The target was a Barstar (barnase inhibitor) domain-containing protein from an unclassified Butyrivibrio.

Target sequence: MTVISTIQRTTTRALNYCMSHEDQTMGQVFYIDLTGISSKEELQALLTKELPLPDYYGSNLDALYDVLTEQGEGWNLIFYNVTKITVDMENYLTKLQKMCKNAANECDNLQIRFFP

Starting nanobody, numbered sequentially along the chain: QVQLVETGGGLVQAGGSLRLSCAASGRTGIFAFMAWFRQAPGTEREFVALIHYRGIPVYADSVKGRFVISRDNDKNMAYLQMNSLKSEDTAIYYCGAKESSRSGEVNNPNEYDYWGQGTQVTVSS

Modelled complex:
Amino acid sequence: MTVISTIQRTTTRALNYCMSHEDQTMGQVFYIDLTGISSKEELQALLTKELPLPDYYGSNLDALYDVLTEQGEGWNLIFYNVTKITVDMENYLTKLQKMCKNAANECDNLQIRFFP
Amino acid sequence: QVQLVETGGGLVQAGGSLRLSCAASGRTGIFAFMAWFRQAPGTEREFVALIHYRGIPVYADSVKGRFVISRDNDKNMAYLQMNSLKSEDTAIYYCGAKESSRSGEVNNPNEYDYWGQGTQVTVSS
Repeated sequence: MTVISTIQRTTTRALNYCMSHEDQTMGQVFYIDLTGISSKEELQALLTKELPLPDYYGSNLDALYDVLTEQGEGWNLIFYNVTKITVDMENYLTKLQKMCKNAANECDNLQIRFFP
Repeated sequence: QVQLVETGGGLVQAGGSLRLSCAASGRTGIFAFMAWFRQAPGTEREFVALIHYRGIPVYADSVKGRFVISRDNDKNMAYLQMNSLKSEDTAIYYCGAKESSRSGEVNNPNEYDYWGQGTQVTVSS
């Protein structure tokens, strides 16, 4: 019996949770203002304030990826004023954008857009 | 004080077009969000389109590609260009305005502070 459970778990792990909700329509829409964001902590606090993140949220990009792909079906996220973050946050913003692109590619009904 | 007035509704054949306008008065500043919602008899008010003061729009899936929302901040106006109209687009269309730039779930009608009286759109087959 253990072998069957292991095979099923491995097969299930190849599929993203978000793809299992094929018939969902667009749901919640959020606009996230990046003006003046100067640290990873400020960005994570903003995300926790603006998004309905679960209590177990780990406040990092890997944790955000997991939330987006597990619970983000139907979400439409609009990040704006992206050019108004501080210079030392530019690399982190690039990582955020790349992670968001990957999450949206895994989920047919998750839209994430960035505007200057 | 603040008033929103919708115009441009009417009767149109399927496949046709209409352009709705929403004029806001009683405020000298701009609203953070302006939006169109619609309501058919026996249903709840349904999100159609919204637009941020920076001009960034979001559309309901049912109208994406057919409707275009825009705004003119200098005139405190919002517009909804409706193309390729279908019978299921028949409804009273309401303009909503939200003062605060705090987002929340902005496609939720409860996020909006002011509403117009609505304008009827009827699409005949």

All structures and binding effects described here were predicted by computer, and none was measured at the bench.

The first candidate carried F33->Y in the binder's CDR1, where the phenylalanine had rested against target Y31. The change left the nanobody an about equally good binder in the prediction, so the starting design remained the parent. The tyrosine kept the same contact, and its hydroxyl apparently added little.

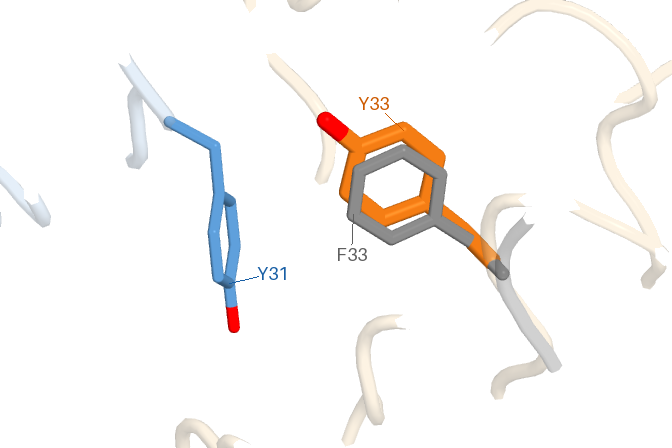
F33->Y beside target Y31, with the old side chain in gray, the new one in orange and the target in blue. In every panel, a dashed line is a polar contact in that particular model; the text counts only contacts that most of the models share.

The second candidate paired I56->V with Y59->H in CDR2. I56 had made a backbone hydrogen bond to target Y31 and nestled among Y31, I78, Y80 and F115, while binder Y59 had grazed target M26. The thing to know about this pair was that it left the predicted interaction much as it was, and it was not kept. The shorter valine retained the hydrogen bond but no longer reached target I78 or Y80, and H59 still only grazed target M26. Binder R54 also lost its hydrogen bond to the backbone of target P116.

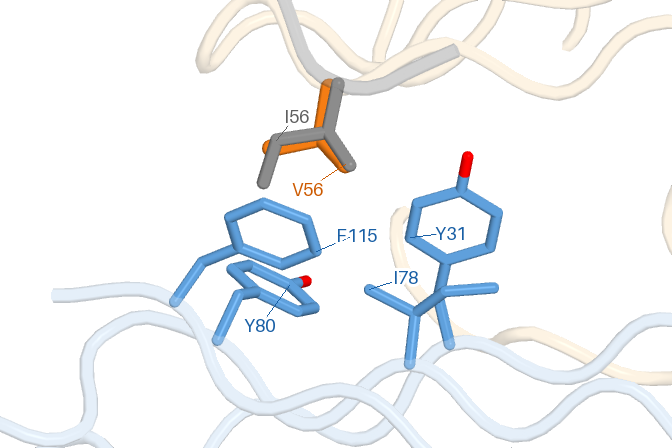
I56->V with target Y31, I78, Y80 and F115.

Next came I56->Y and V58->W in CDR2, with N107->Y in CDR3. I56 had occupied its largely aromatic patch, V58 had touched target V29 and Y31, and N107 had hydrogen-bonded to the backbone of target G27 and V29. In silico, the combination lowered affinity. Y56 lost target I78, W58 traded target Y31 for N76, and Y107 kept only the bond to target G27. Binder V106 also lost its backbone pairing with target V29, suggesting that the added bulk displaced CDR3.

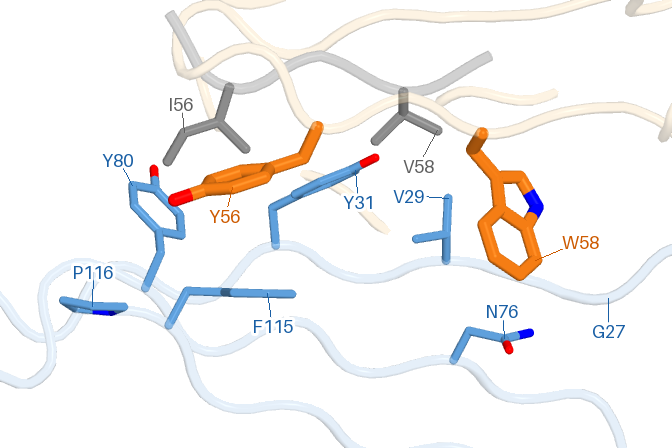
I56->Y and V58->W with target V29, Y31, N76, Y80 and F115.

I56->V was then tried alone, trimming the side chain that had touched target Y31, I78, Y80 and F115. With this change, the modelled complex was less stable. No reliable binding geometry emerged. Reduced hydrophobic contact was a plausible cause, but the contacts did not explain why valine had been tolerated alongside Y59->H.

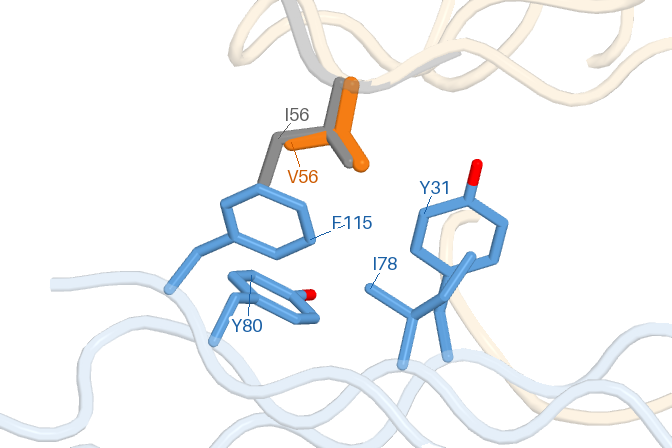
I56->V amid target Y31, I78, Y80 and F115.

The fifth candidate carried R54->S in CDR2, where the arginine had hydrogen-bonded to target N81 and the backbone of P116. This change seemed to help predicted binding greatly, and the candidate became the parent. The serine settled against target Y80, and contacts shifted as far away as CDR3. Binder S103 gained target F30, N107 gained target M26, and G104 replaced V106 as the backbone partner of target V29. Binder H52 lost its hydrogen bond to target Y80, and V106 lost touch with target Y31. The smaller side chain probably let the nanobody seat itself better, outweighing the bonds it gave up.

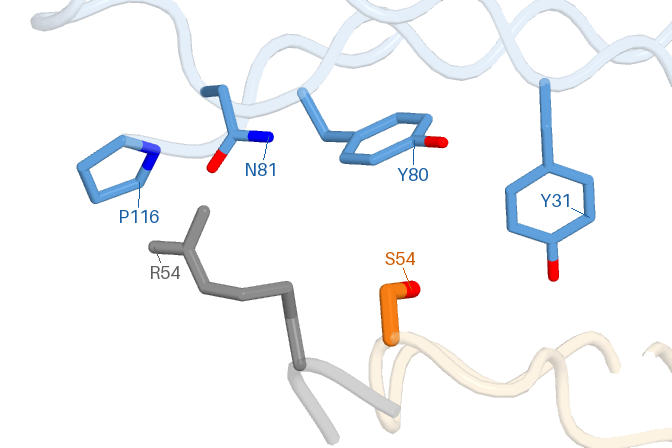
R54->S with target Y31, Y80, N81 and P116.

On this parent, L50->K and I56->W in CDR2 were combined with E105->L in CDR3. L50 had lain against target Y31, I56 against the patch around it, and E105 against target Q28. The changes left the nanobody a far weaker predicted binder, with no dependable placement on the target. A buried lysine charge or an oversized tryptophan could have been responsible, but neither was tested alone.

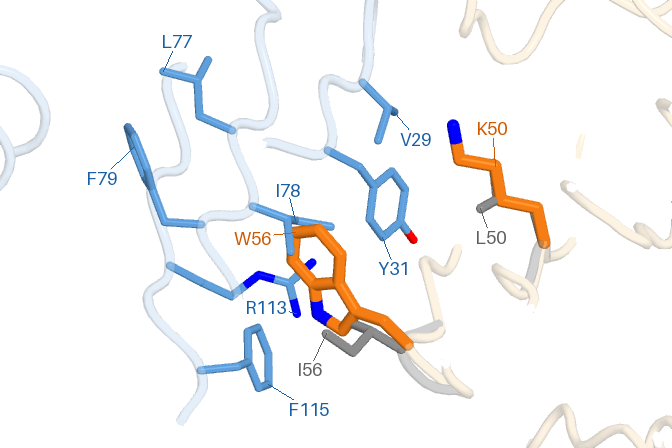
I56->W and L50->K laid onto the parent's pose, near target V29, Y31, I78 and F115.

The next candidate made S103->Y in CDR3, where the serine had touched target F30 and hydrogen-bonded to the backbone of Y31. The main point about this change was that it weakened the computed interaction. The tyrosine reached target F30, E50, L51 and P52, but the hydrogen bond vanished. So did the pairing of binder G104 with target V29 and the contact of framework F47 with target M26. The extra packing apparently could not repay the loss of bonds to the target's strand.

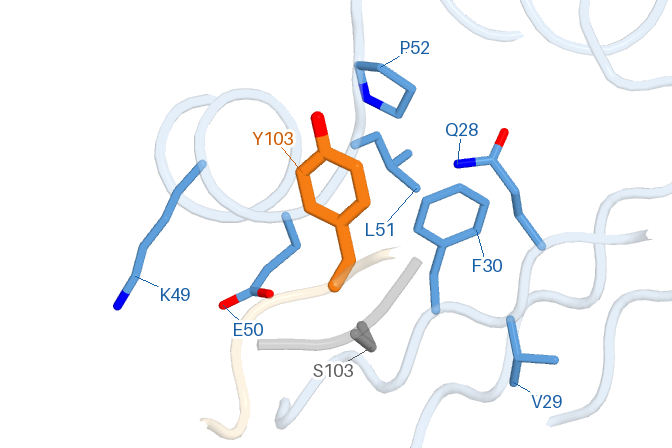
S103->Y with target V29, F30, E50, L51 and P52.

F33->W, G104->K and N107->F arrived together. F33 had touched target Y31, G104 had paired with the backbone of target V29, and N107 had touched target M26 while bonding to the G27 backbone. Once the binder acquired these changes, the predicted complex was far less stable. W33 met target V29 and Y31, and F107 lay along target G27 to V29, but K104 held no lasting contact. Binder L50 and S103 also lost their grip. Glycine may have been needed for the loop's close approach, although this candidate could not isolate that effect.

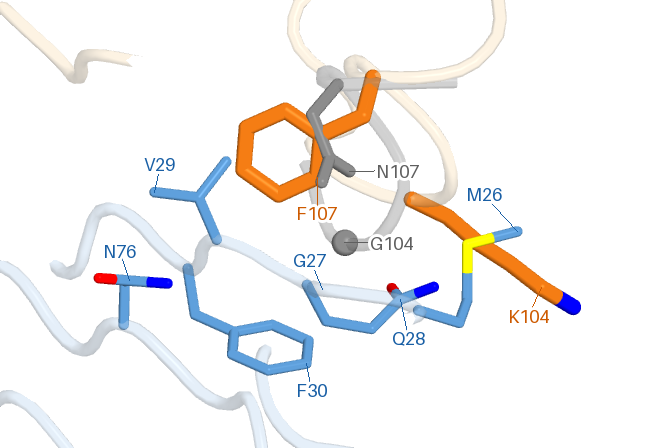
N107->F and G104->K with target M26 through F30 and N76.

Y59->W altered a CDR2 residue that had no persistent target contact in the parent. It seemed hardly to matter for predicted binding and was not kept. The tryptophan only brushed target M26, as suited a position at the rim of the interface.

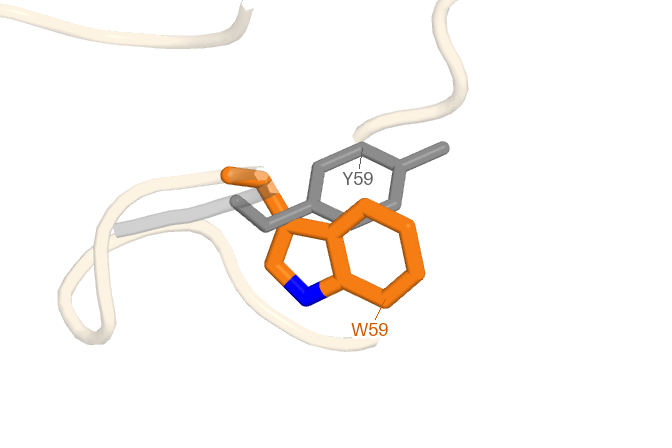
Y59->W, with no target residue near enough to be drawn.

Another candidate combined F33->E, S103->F and G104->A. These replaced the ring against target Y31 and the CDR3 residues bonded to the backbone of target Y31 and V29. In silico, affinity fell sharply, and the binder's position became uncertain. A charge against the aromatic surface and crowding along the strand were both possible causes.

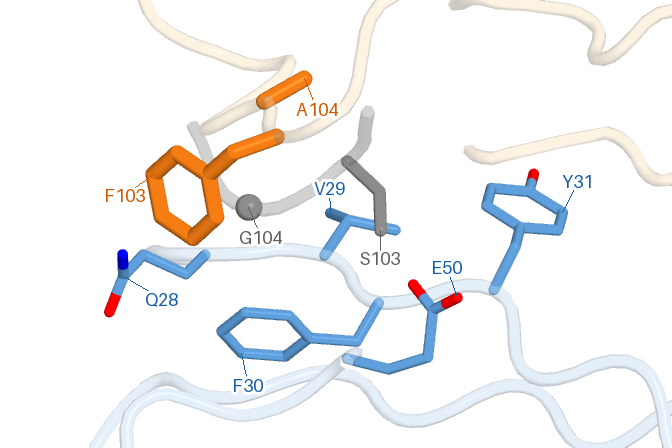
S103->F and G104->A laid onto the parent's pose, with target Q28 through Y31 and E50.

Y53->K in CDR2 was then paired with N107->V. Y53 had only skimmed target Y80, while N107 had touched target M26 and bonded to the G27 backbone. The pair made the nanobody a stronger predicted binder, and both changes passed into the parent. K53 had no stable contact, and V107 lay against target M26 without the hydrogen bond. A compact hydrophobic residue may have suited the methionine, but the gain could not be assigned to either change.

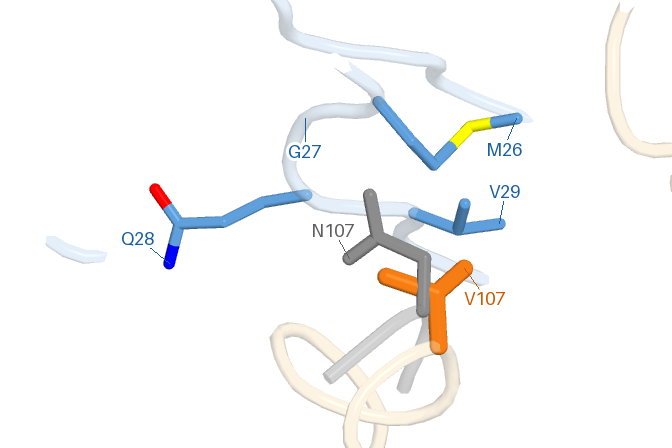
N107->V with target M26, G27, Q28 and V29.

The following candidate carried A32->P in CDR1, with S103->N and E105->L. A32 had made no lasting contact, S103 had held target F30 and the Y31 backbone, and E105 in this parent had hydrogen-bonded to target Q28. The thing to know about this set was that it strengthened the modelled interaction, so it was carried forward. N103 kept the serine's contacts, added packing against target Y31 and hydrogen-bonded to target E50. L105 leaned on target Q28, while P32 stayed out of steady contact. The asparagine's polar reach offered a likely explanation, though the leucine or a stiffer CDR1 might have contributed.

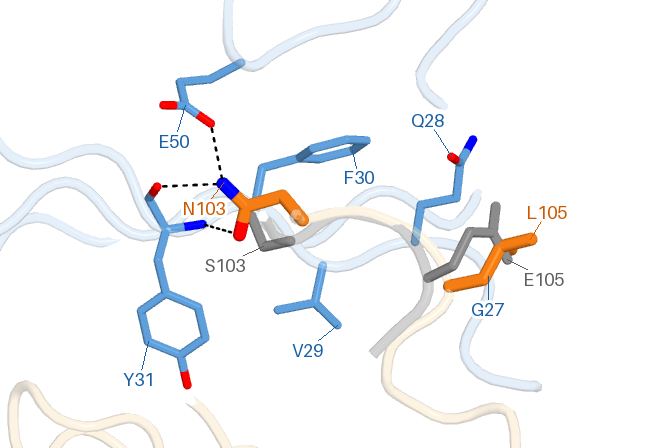
S103->N and E105->L with target Q28, F30, Y31 and E50.

F33->K and V107->A replaced the side chains that had covered target Y31 and M26, respectively. With these in the binder, the computed complex was much less stable. Both new residues scarcely reached their partners, and binder N103 lost its packing against target Y31. Thinner hydrophobic contact at either site probably contributed.

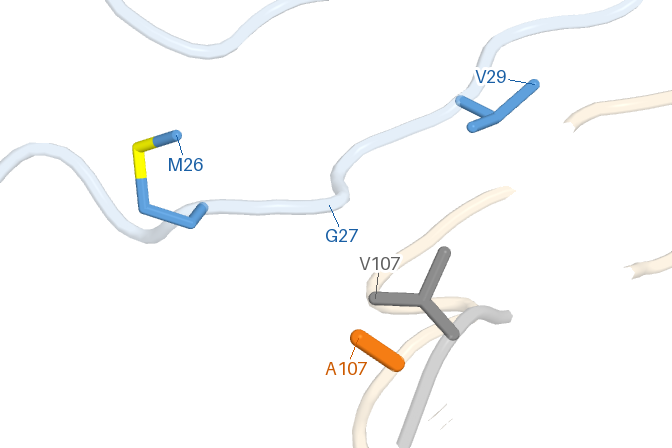
V107->A with target M26, G27 and V29.

H52->F and Y59->F in CDR2 came with N103->Q. H52 had sat against target Y31 and Y80, Y59 had brushed target M26, and N103 had bridged target E50 and the Y31 backbone. The set seemed to hurt predicted binding severely. It yielded no trustworthy arrangement of the complex, so contacts could not explain the loss. Since position 59 had tolerated other rings, suspicion fell on positions 52 and 103.

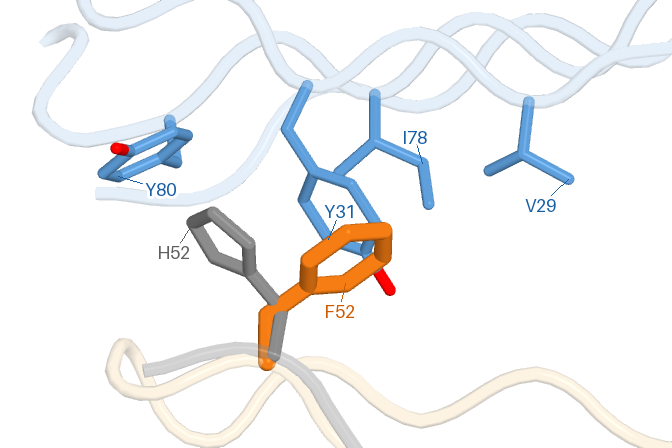
H52->F laid onto the parent's pose, with target V29, Y31, I78 and Y80.

A further candidate joined F33->R, S54->N and G104->H. F33 had touched target Y31, S54 had touched target Y80, and G104 had paired with the backbone of target V29. In silico, the changes lowered affinity greatly. R33 and N54 kept those partners, but H104 lost the backbone bond and merely grazed target Q28 and V29. Binder H52 also slipped off target Y80. This again hinted that position 104 had little room for a side chain.

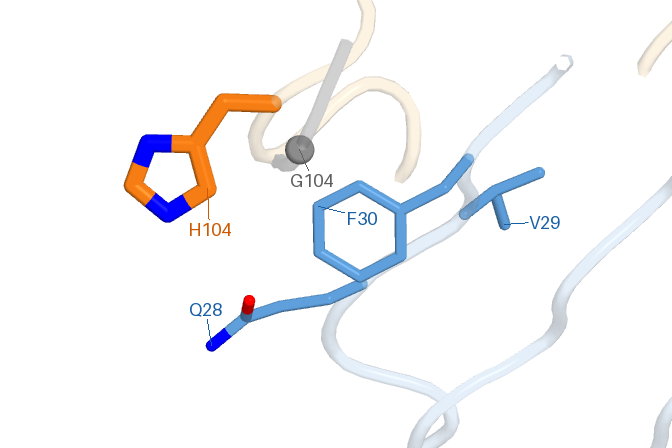
G104->H with target Q28, V29 and F30.

The best design was the twelfth candidate, carrying A32->P, Y53->K, R54->S, S103->N, E105->L and N107->V. It was predicted to bind far better than the start, with a confidently modelled interface.

Its sequence: QVQLVETGGGLVQAGGSLRLSCAASGRTGIFPFMAWFRQAPGTEREFVALIHKSGIPVYADSVKGRFVISRDNDKNMAYLQMNSLKSEDTAIYYCGAKESSRNGLVVNPNEYDYWGQGTQVTVSS

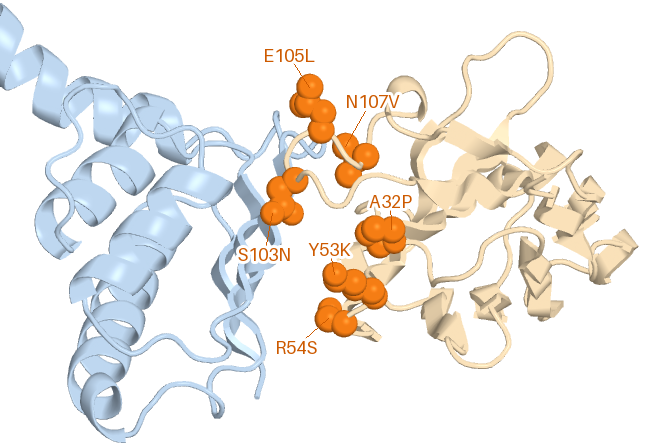
The whole final complex, with the target in pale blue, the binder in pale orange and side chains that differ from the start as orange spheres.

Overall, the predictions favored a binder that surrounded target Y31 with aromatic and hydrophobic side chains, namely F33, L50, H52 and I56. The isoleucine also reached target I78, Y80 and F115. Beside target Y80, a small serine at binder position 54 was much preferred to arginine, the only gain traced to a single change. Along the target's strand, the favored CDR3 had a compact polar N103 bonding to target E50 and the Y31 backbone, and G104 pairing with target V29. Aliphatic residues completed the interface, with L105 on target Q28, V58 and V106 on target V29, and V107 on target M26.

The predictions argued against tyrosine at binder position 103 and, less consistently, valine at 56. Charges at 33 or 50, large rings at 56 or 107, and replacements for G104 also fared poorly, although these appeared only alongside other changes.